Researcher: The target is a UDP binding domain-containing protein from Sphingobacteriaceae, possibly a single domain of it: MIRKDHKIKDSRTLIMGITFKENCPDIRNTRVVDIYQELVQFGLTVDIYDPWADSKEVKQGYGLDILNQVDDNVVYDAIVVAVAHNEFLDFNYQQVKRNNGVIFDTKACLDRTLVDGRL

The starting design is an 80-residue minibinder: SALEEVEEILARFKKALKKHPNIDETTRTIYEVLVALAEARAERLVSSGGSAEEAEEELKKLLKMLERAFRRFERILRNQ

This is the structural model for those sequences.
């Protein structure tokens, strides 16, 4: 059964990481903004989570709002690991990923048993 | 059908991604993610057991998005 419209909206894309490098707060010259903008331009709802990035700095520098923590009540159809922060290695992906959702690991930093989707 | 058209354009995406192994990593990530999301969405629409008419409508919306995305991808490849 297809869920109501707001539940479909709650099933979104999560980009994990926006810093330039892993385990670093530096957001200068990040290419993750390009990924975000293109996915949004195609009509996807996209959240960004990065525990290292300063949300004020991201807002001022790129005009983007980021999450300081992932809301357990939001279910994602896709999770894109864009930066290999140590916090992401042990993150509970199954808590926030829809059962048939996908994890795309751009940095090849996750155990293969955690990655559900491939290209 | 809309499903067949979605499958065809996804195959074209995958072929183009394979044909250009040296594309910019950011560009590759964007379009690999789009392909994965589109495949998952199409599979869910077909297997959900919902209205056939609603599934066809959603597949047509997905197709339109994929067509726009593929045209943009081709432009990016030409400008490299």
């Amino acid at each position: 059964m297809i869920r109501k419209d707001h539940k479909i909206k709650d099933s979104r894309t999560l980009i994990m990481g926006i810093t330039f490098k892993e385990n670093c707060p530096d957001i200068r010259n990040t290419r993750v903004v390009d990924i975000y903008q293109e996915l949004v331009q195609f009509g996807l709802t996209v959240d960004i989570y990065d525990p290292w990035a300063d949300s004020k700095e991201v807002k001022q520098g790129y005009g983007l709002d980021i999450l300081n923590q992932v809301d357990d009540n939001v279910v994602y159809d896709a999770i894109v690991v864009a930066v290999a922060h140590n916090e992401f290695l042990d993150f509970n992906y199954q808590q926030v990923k829809r059962n048939n959702g996908v994890i795309f690991d751009t940095k090849a930093c996750l155990d293969r048993t955690l990655v559900d989707g491939r290209l | 059908s809309a499903l067949e058209e979605v499958e065809e354009i996804l195959a074209r995406f995958k072929k183009a991604l394979k044909k250009h192994p040296n594309i910019d990593e950011t560009t590759r990530t964007i379009y690999e993610v789009l392909v994965a999301l589109a495949e998952a969405r199409a599979e869910r629409l077909v297997s959900s057991g919902g209205s056939a008419e609603e599934a066809e409508e959603e597949l047509k919306k997905l197709l339109k998005m994929l067509e726009r995305a593929f045209r943009r991808f081709e432009r990016i490849l030409r400008n490299q």

How does it sit?

Modeller: Every structure and outcome here is computed, with no experimental measurement behind it. The binder's second helix lays Ile30, Val33, Leu34 and Leu37 across a largely hydrophobic target surface that includes Ile35, Leu39, Phe42, Val80 and Phe104. From its third helix, Met65, Ala69 and Arg72 gather around target Phe42. Binder Tyr31 and Arg72 both engage target Glu38. This design is our first reference.

Researcher: Imagine a version that differs only by Ile30→Phe + Tyr31→Arg. How would its affinity compare?

Modeller: Predicted affinity is far lower. In the reference, binder Ile30 rests against target Ile35 and Glu38, while Tyr31 hydrogen-bonds to that glutamate and touches target Phe42. The variant cannot be placed reliably, so its contacts offer no explanation, and neither mutation can be singled out.

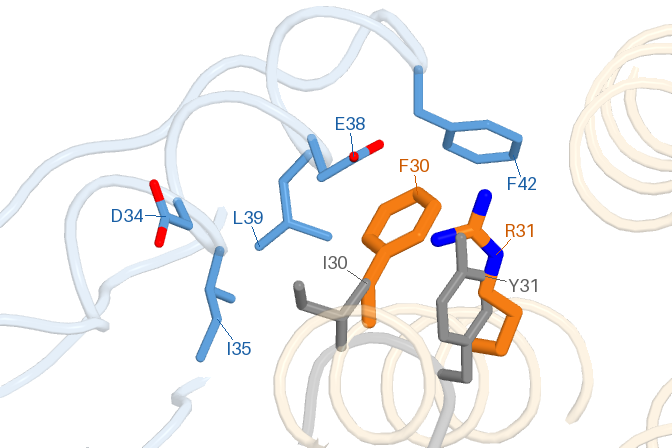
Ile30→Phe + Tyr31→Arg near target Ile35, Glu38 and Phe42, with old side chains gray, new ones orange and target residues blue. The close-ups each come from a single predicted structure, whose polar contacts are dashed; the discussion ignores those that don't recur across predictions.

Researcher: Would you keep Ala36→Asp + Ser48→Leu or drop it?

Modeller: Either way; predicted binding hardly moves, so the reference stays. Neither binder position had a steady partner. Now Asp36, in the second helix, meets target Phe104, and Leu48, in a loop, meets target His6. The binder shifts and loses some packing against target Ile35, Leu39 and Phe42, which may cancel the gains.

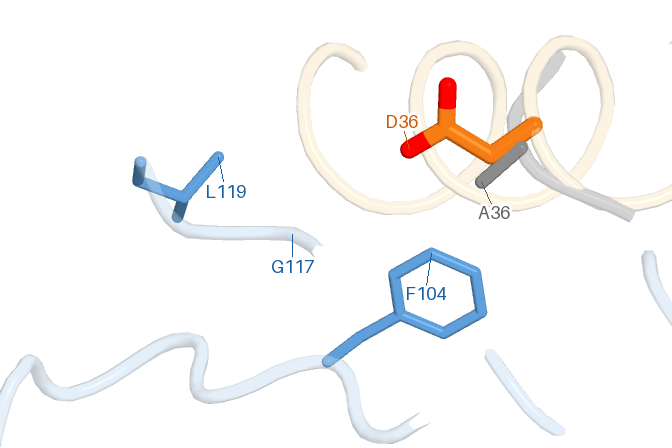
Ala36→Asp beside target Phe104, Gly117 and Leu119.

Researcher: Is the Val33→Asp variant a stronger binder?

Modeller: No, it is predicted to be far weaker. The valine nestles among target Leu39, Val80 and Phe104, whereas aspartate retains only Phe104 and the pose changes. Burying a carboxylate among hydrophobic groups probably strips away its water without offering a polar partner in return.

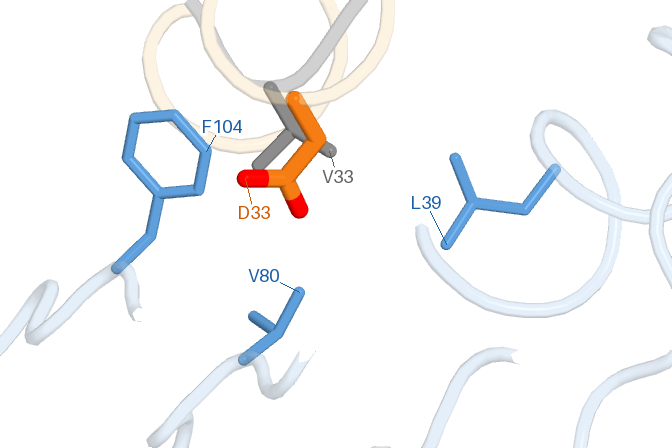
Val33→Asp with target Leu39, Val80 and Phe104.

Researcher: Would you expect Met65→Tyr to loosen the binder's hold?

Modeller: Yes, the modelled hold loosens greatly. Methionine lies against target Phe42. Tyrosine keeps that contact, touches target Gln41 and hydrogen-bonds to target Glu38, but the binder moves, and its Thr26 and Thr29 leave target Ile35. The ring may be too bulky here, whatever hydrogen bonds it adds.

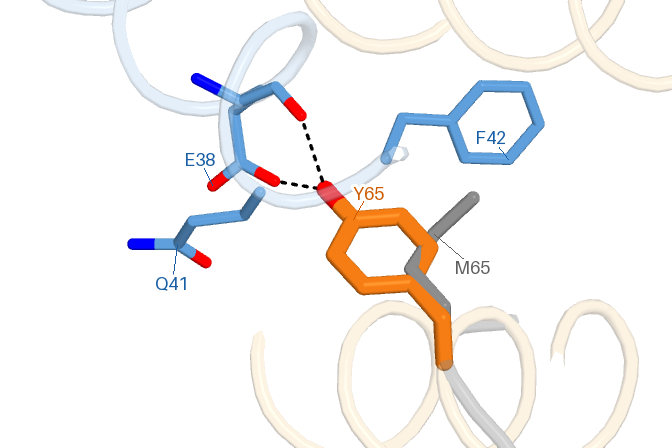
Met65→Tyr near target Glu38, Gln41 and Phe42, with the old binder laid onto the new pose.

Researcher: Should I prioritize Val33→Ala + Ala40→Tyr when choosing binders to make?

Modeller: No, predicted binding falls. Further along the second helix, Ala40 only grazed target Asn100; tyrosine hydrogen-bonds to that backbone and also contacts target Gly101 and Val102. However, binder Ala33 loses all the valine's hydrophobic partners. That loss plausibly outweighs the gain, though this step doesn't separate the mutations.

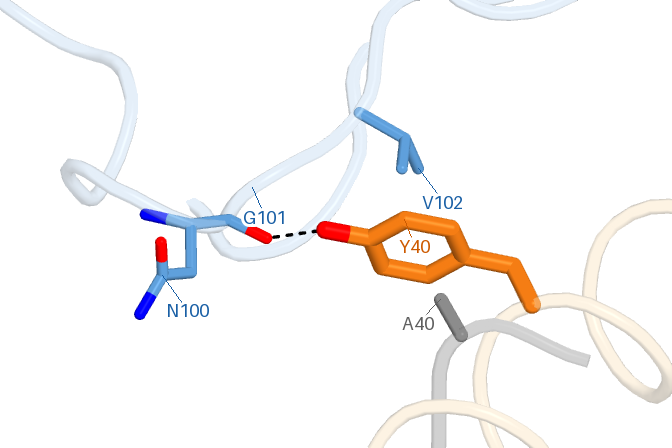
Ala40→Tyr alongside target Asn100, Gly101 and Val102.

Researcher: Would Thr26→Asp + Tyr31→Arg help or hurt?

Modeller: Hurt, and badly, in the prediction. Early in the second helix, Asp26 forms a salt bridge with target Arg31 but gives up the threonine's contact with target Ile35. The binder's new arginine pairs with target Glu38 but lacks the tyrosine's contact with target Phe42, and the pose shifts. Salt bridges, which compete with water, may be poor compensation for that packing.

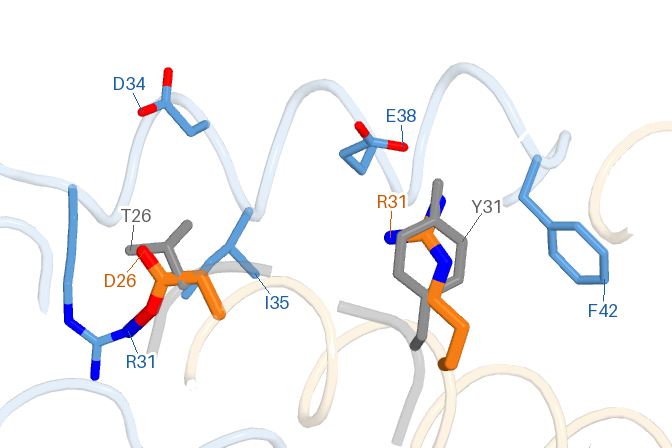
Thr26→Asp + Tyr31→Arg with target Arg31, Ile35, Glu38 and Phe42.

Researcher: Suppose the only difference is Gly50→Lys. How does affinity compare?

Modeller: Computed affinity is comparable. This binder loop position makes no lasting target contact as either residue, so the added charge seems to have nothing to act on.

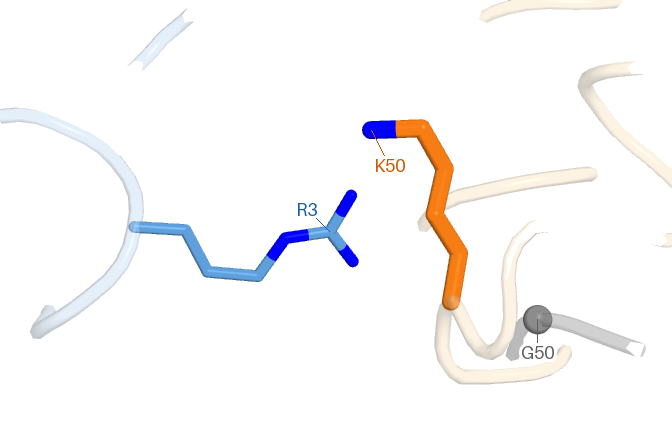
Gly50→Lys with target Arg3.

Researcher: Keep or drop Arg68→Lys?

Modeller: Either would do, as expected binding is about level. The arginine, on the third helix, only brushes target Phe42, and lysine preserves the charge without finding a steady partner. The starting design remains the reference.

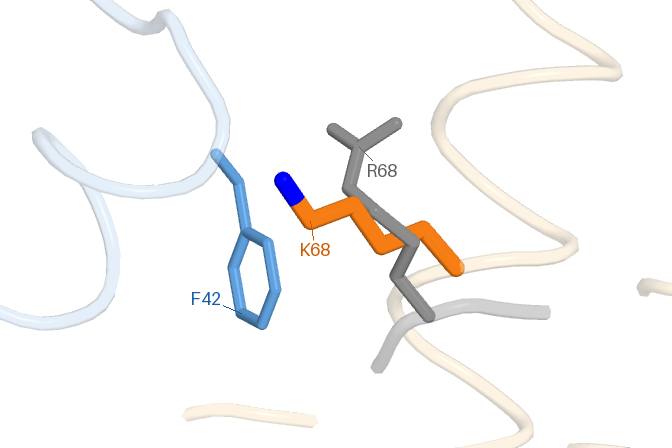
Arg68→Lys near target Phe42.

Researcher: Does Asp24→Gln + Thr26→Phe make a stronger binder?

Modeller: No, a much weaker one by prediction. Binder Asp24, in the loop before the second helix, has a salt bridge to target Arg31 that neutral glutamine loses. Phenylalanine keeps the threonine's contacts with target Arg31 and Ile35 and adds Asp34. The missing charge pair, the ring's bulk or both could be responsible.

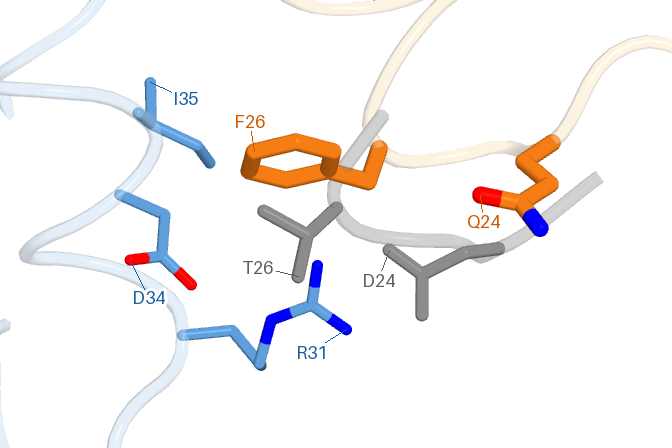
Asp24→Gln + Thr26→Phe beside target Arg31, Asp34 and Ile35.

Researcher: Would Ala69→Leu loosen the hold?

Modeller: Yes, it is predicted to loosen. Both side chains touch target Phe42, but with leucine the binder repositions, and its Tyr31 and Arg72 come away from that ring. I infer that there is little spare room here.

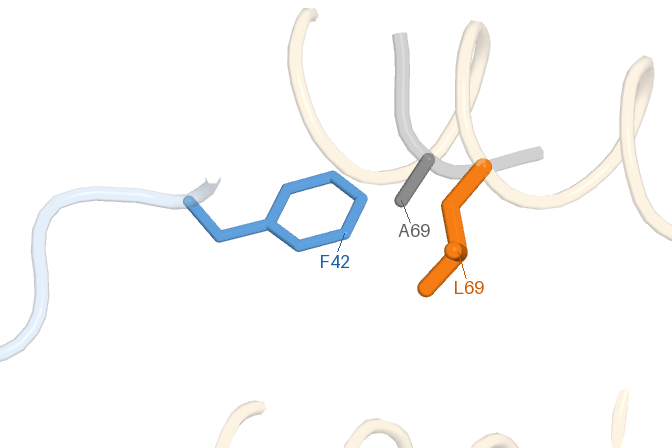
Ala69→Leu next to target Phe42.

Researcher: Should Met65→Gln be a priority?

Modeller: Yes, predicted binding rises, and this becomes the reference. Glutamine still lies against target Phe42 and adds a hydrogen bond to its backbone. The pose adjusts: binder Leu66 reaches that phenylalanine, Tyr31 trades it for packing against target Glu38, and Arg72 meets target Gln41, while some other contacts lapse. The benefit could come from the hydrogen bond or from a slightly smaller side chain letting the helices settle.

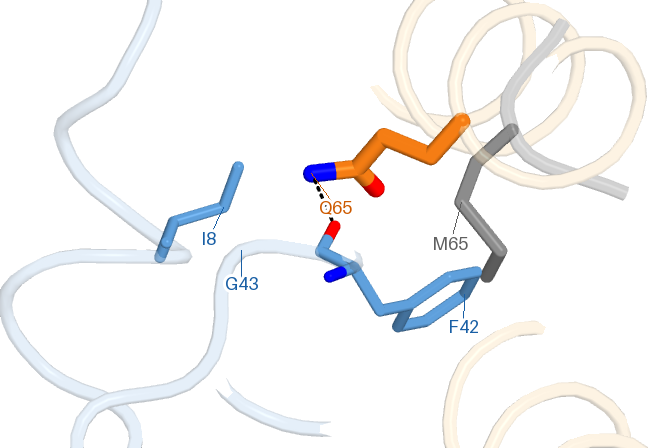
Met65→Gln with target Ile8, Phe42 and Gly43.

Researcher: Does adding Lys15→Arg + Ile23→Val help or hurt?

Modeller: Neither, really, according to the predictions, so the pair isn't carried forward. Both are conservative swaps, in the binder's first helix and the following loop, and neither position steadily touches the target before or after.

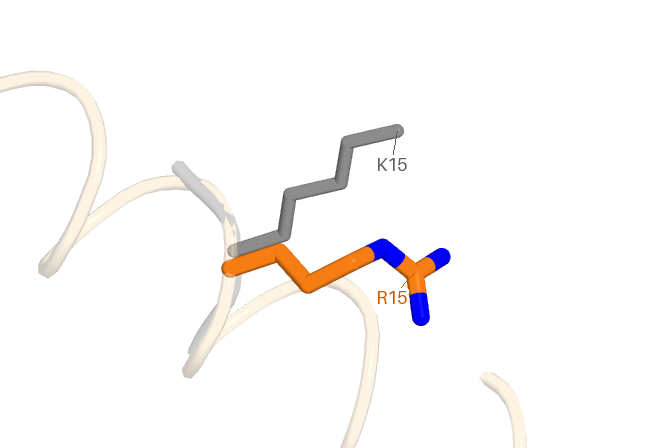
Lys15→Arg, with no target residue close enough to draw.

Researcher: Picture the reference with just Gln65→Ala. Where does its affinity stand?

Modeller: Predicted affinity is higher, making this the new reference. Alanine still touches target Phe42 but loses the backbone hydrogen bond, so that bond appears dispensable. Binder Arg41 now leans on target Ile8 and hydrogen-bonds to the backbone of target Lys9, although binder Ala69 slips off the phenylalanine. With alanine ahead of glutamine, then methionine, then tyrosine, small size seems to be what suits position 65.

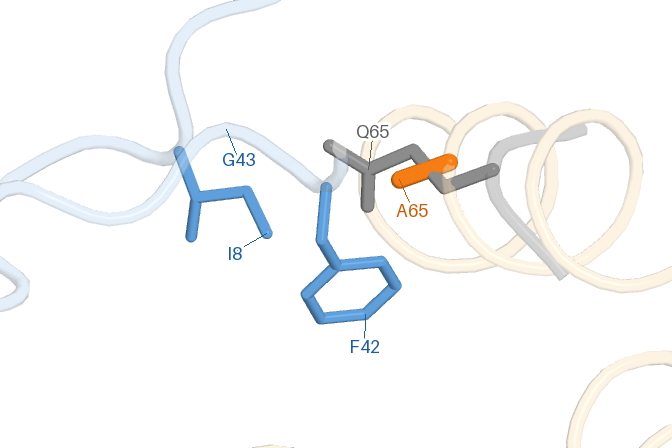
Gln65→Ala with target Ile8, Phe42 and Gly43.

Researcher: Would you keep Thr27→Asp?

Modeller: It makes little difference to modelled binding, so the reference retains threonine. Although it lies on the second helix, neither residue has a consistent target partner. Binder Ala69 regains target Phe42, with no evident benefit.

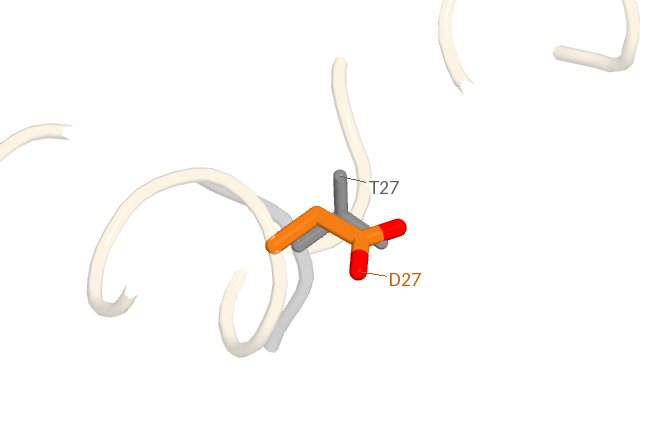
Thr27→Asp, with no target residue near enough to show.

Researcher: Is the Tyr31→Lys variant stronger?

Modeller: No, it is computed to be far weaker. Tyrosine both hydrogen-bonds to target Glu38 and lies against it, while lysine scarcely reaches it despite the opposite charge. Binder Leu62 also loses target Phe42. A rigid ring probably supplies packing and a well-placed hydrogen bond that a flexible cation cannot match, which fits the earlier pairs containing arginine here.

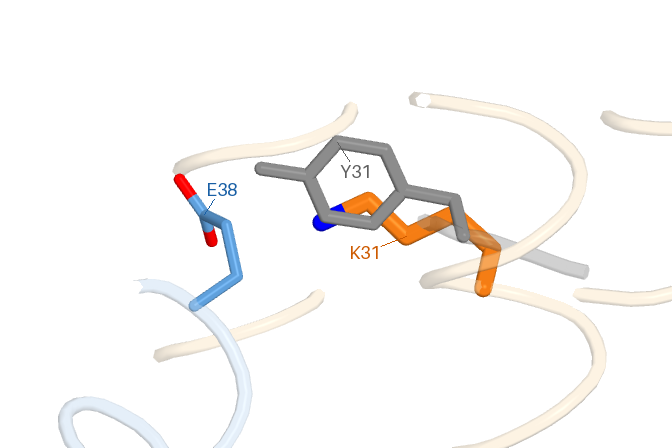
Tyr31→Lys beside target Glu38.

Researcher: Do you expect Leu34→Met + Arg41→Trp to loosen the grip?

Modeller: Yes, the predicted grip is looser. Methionine touches target Phe42 as leucine did. Tryptophan, late in the second helix, spreads over target His6, Lys7, Ile8, Ser11 and Asp77, but forfeits the arginine's hydrogen bond to the target's Lys9 backbone. That mostly polar patch may suit a large aromatic poorly, though the methionine could share the blame.

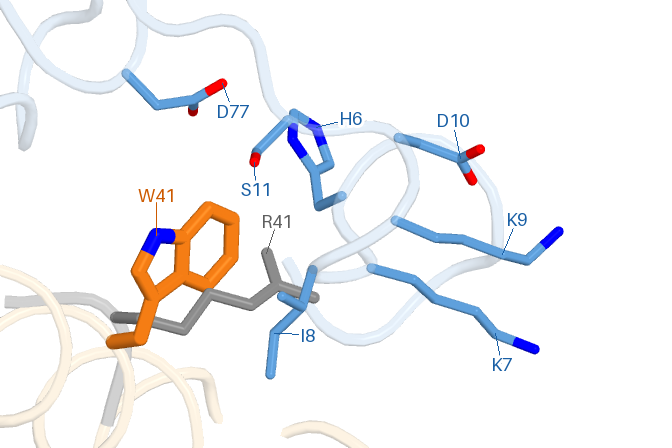
Arg41→Trp with target His6 through Ser11 and Asp77.

Researcher: Should I put Arg72→Trp high on my list?

Modeller: No, expected binding drops sharply. Arginine forms a salt bridge with target Glu38 and a hydrogen bond with target Gln41. Tryptophan finds no stable contact, the binder shifts, and its Tyr31 stops packing against the glutamate. This site appears to need a long, positively charged hydrogen-bond donor.

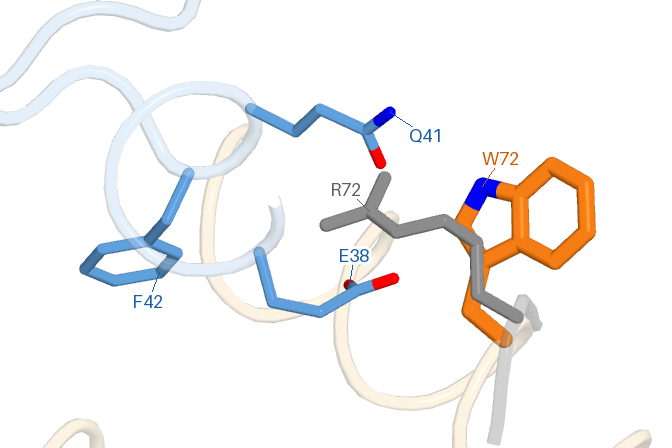
Arg72→Trp near target Glu38, Gln41 and Phe42.

Researcher: Would Ala40→Asn + Lys61→Val help or hurt?

Modeller: It is predicted to help, and it becomes the reference. Asparagine keeps the alanine's contact with target Val102 and adds a hydrogen bond to the backbone of target Asn100. On the third helix, Val61 skims target Lys7 and Ile8, where lysine had no regular contact. Binder Leu37 gains target Val102, and binder Glu58 forms a salt bridge with target Lys9. The compact amide may help, as may removing a positive charge near the target's lysines, but their effects can't be separated.

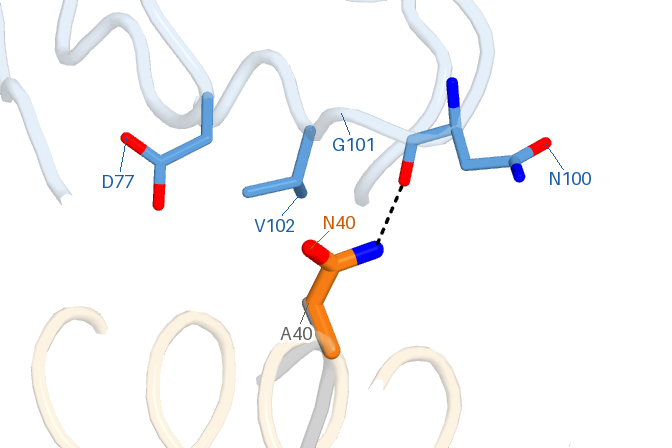
Ala40→Asn with target Asp77, Asn100, Gly101 and Val102.

Researcher: Imagine changing only Arg72→Leu. How would affinity compare?

Modeller: Modelled affinity is far below the reference. Leucine hardly reaches target Glu38, losing both the salt bridge and the contact with target Gln41, and binder Tyr31 again loses its packing on the glutamate. Since a smaller hydrophobic residue also suffers, the missing polar interactions look a likelier cause than bulk.

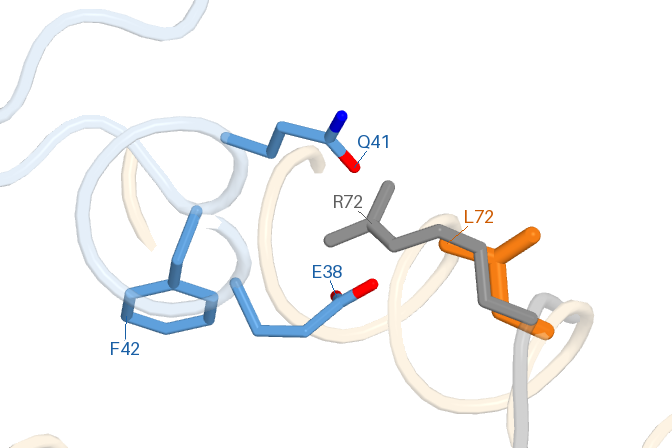
Arg72→Leu near target Glu38, Gln41 and Phe42.

Researcher: Which design comes out best overall?

Modeller: The one carrying Ala40→Asn + Lys61→Val + Met65→Ala relative to the start: SALEEVEEILARFKKALKKHPNIDETTRTIYEVLVALAENRAERLVSSGGSAEEAEEELKVLLKALERAFRRFERILRNQ

Its predicted binding is far better than the starting design's, and its interface is modelled with confidence.

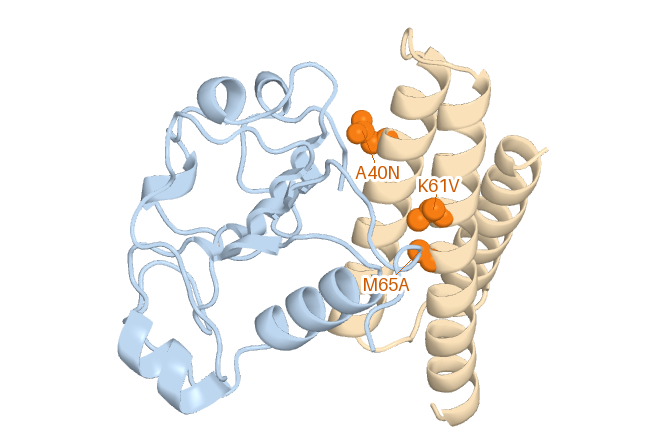
The whole final complex, with the target pale blue, the binder pale orange and side chains that differ from the start as orange spheres.

Researcher: So what does this target want from a binder?

Modeller: The predictions favor a hydrophobic center on the second helix: Val33 against target Leu39, Val80 and Phe104, flanked by the binder's Ile30, Leu34 and Leu37. Around target Phe42 they favor small residues, with alanine at binder positions 65 and 69 beside the contacts from Leu62 and Leu66.

They also favor specific polar partners around that center, most clearly binder Tyr31 and Arg72 on target Glu38. Binder Asp24 pairing with target Arg31, and binder Asn40 and Arg41 bonding to the target's loop backbones, look useful too, though that evidence comes from paired mutations.

They argue against a charge at binder position 33, bulk at 65 or 69, a flexible cation at 31 and a hydrophobic residue at 72. Extra contacts alone are a poor guide, since several larger side chains touch more of the target in designs whose predicted binding falls.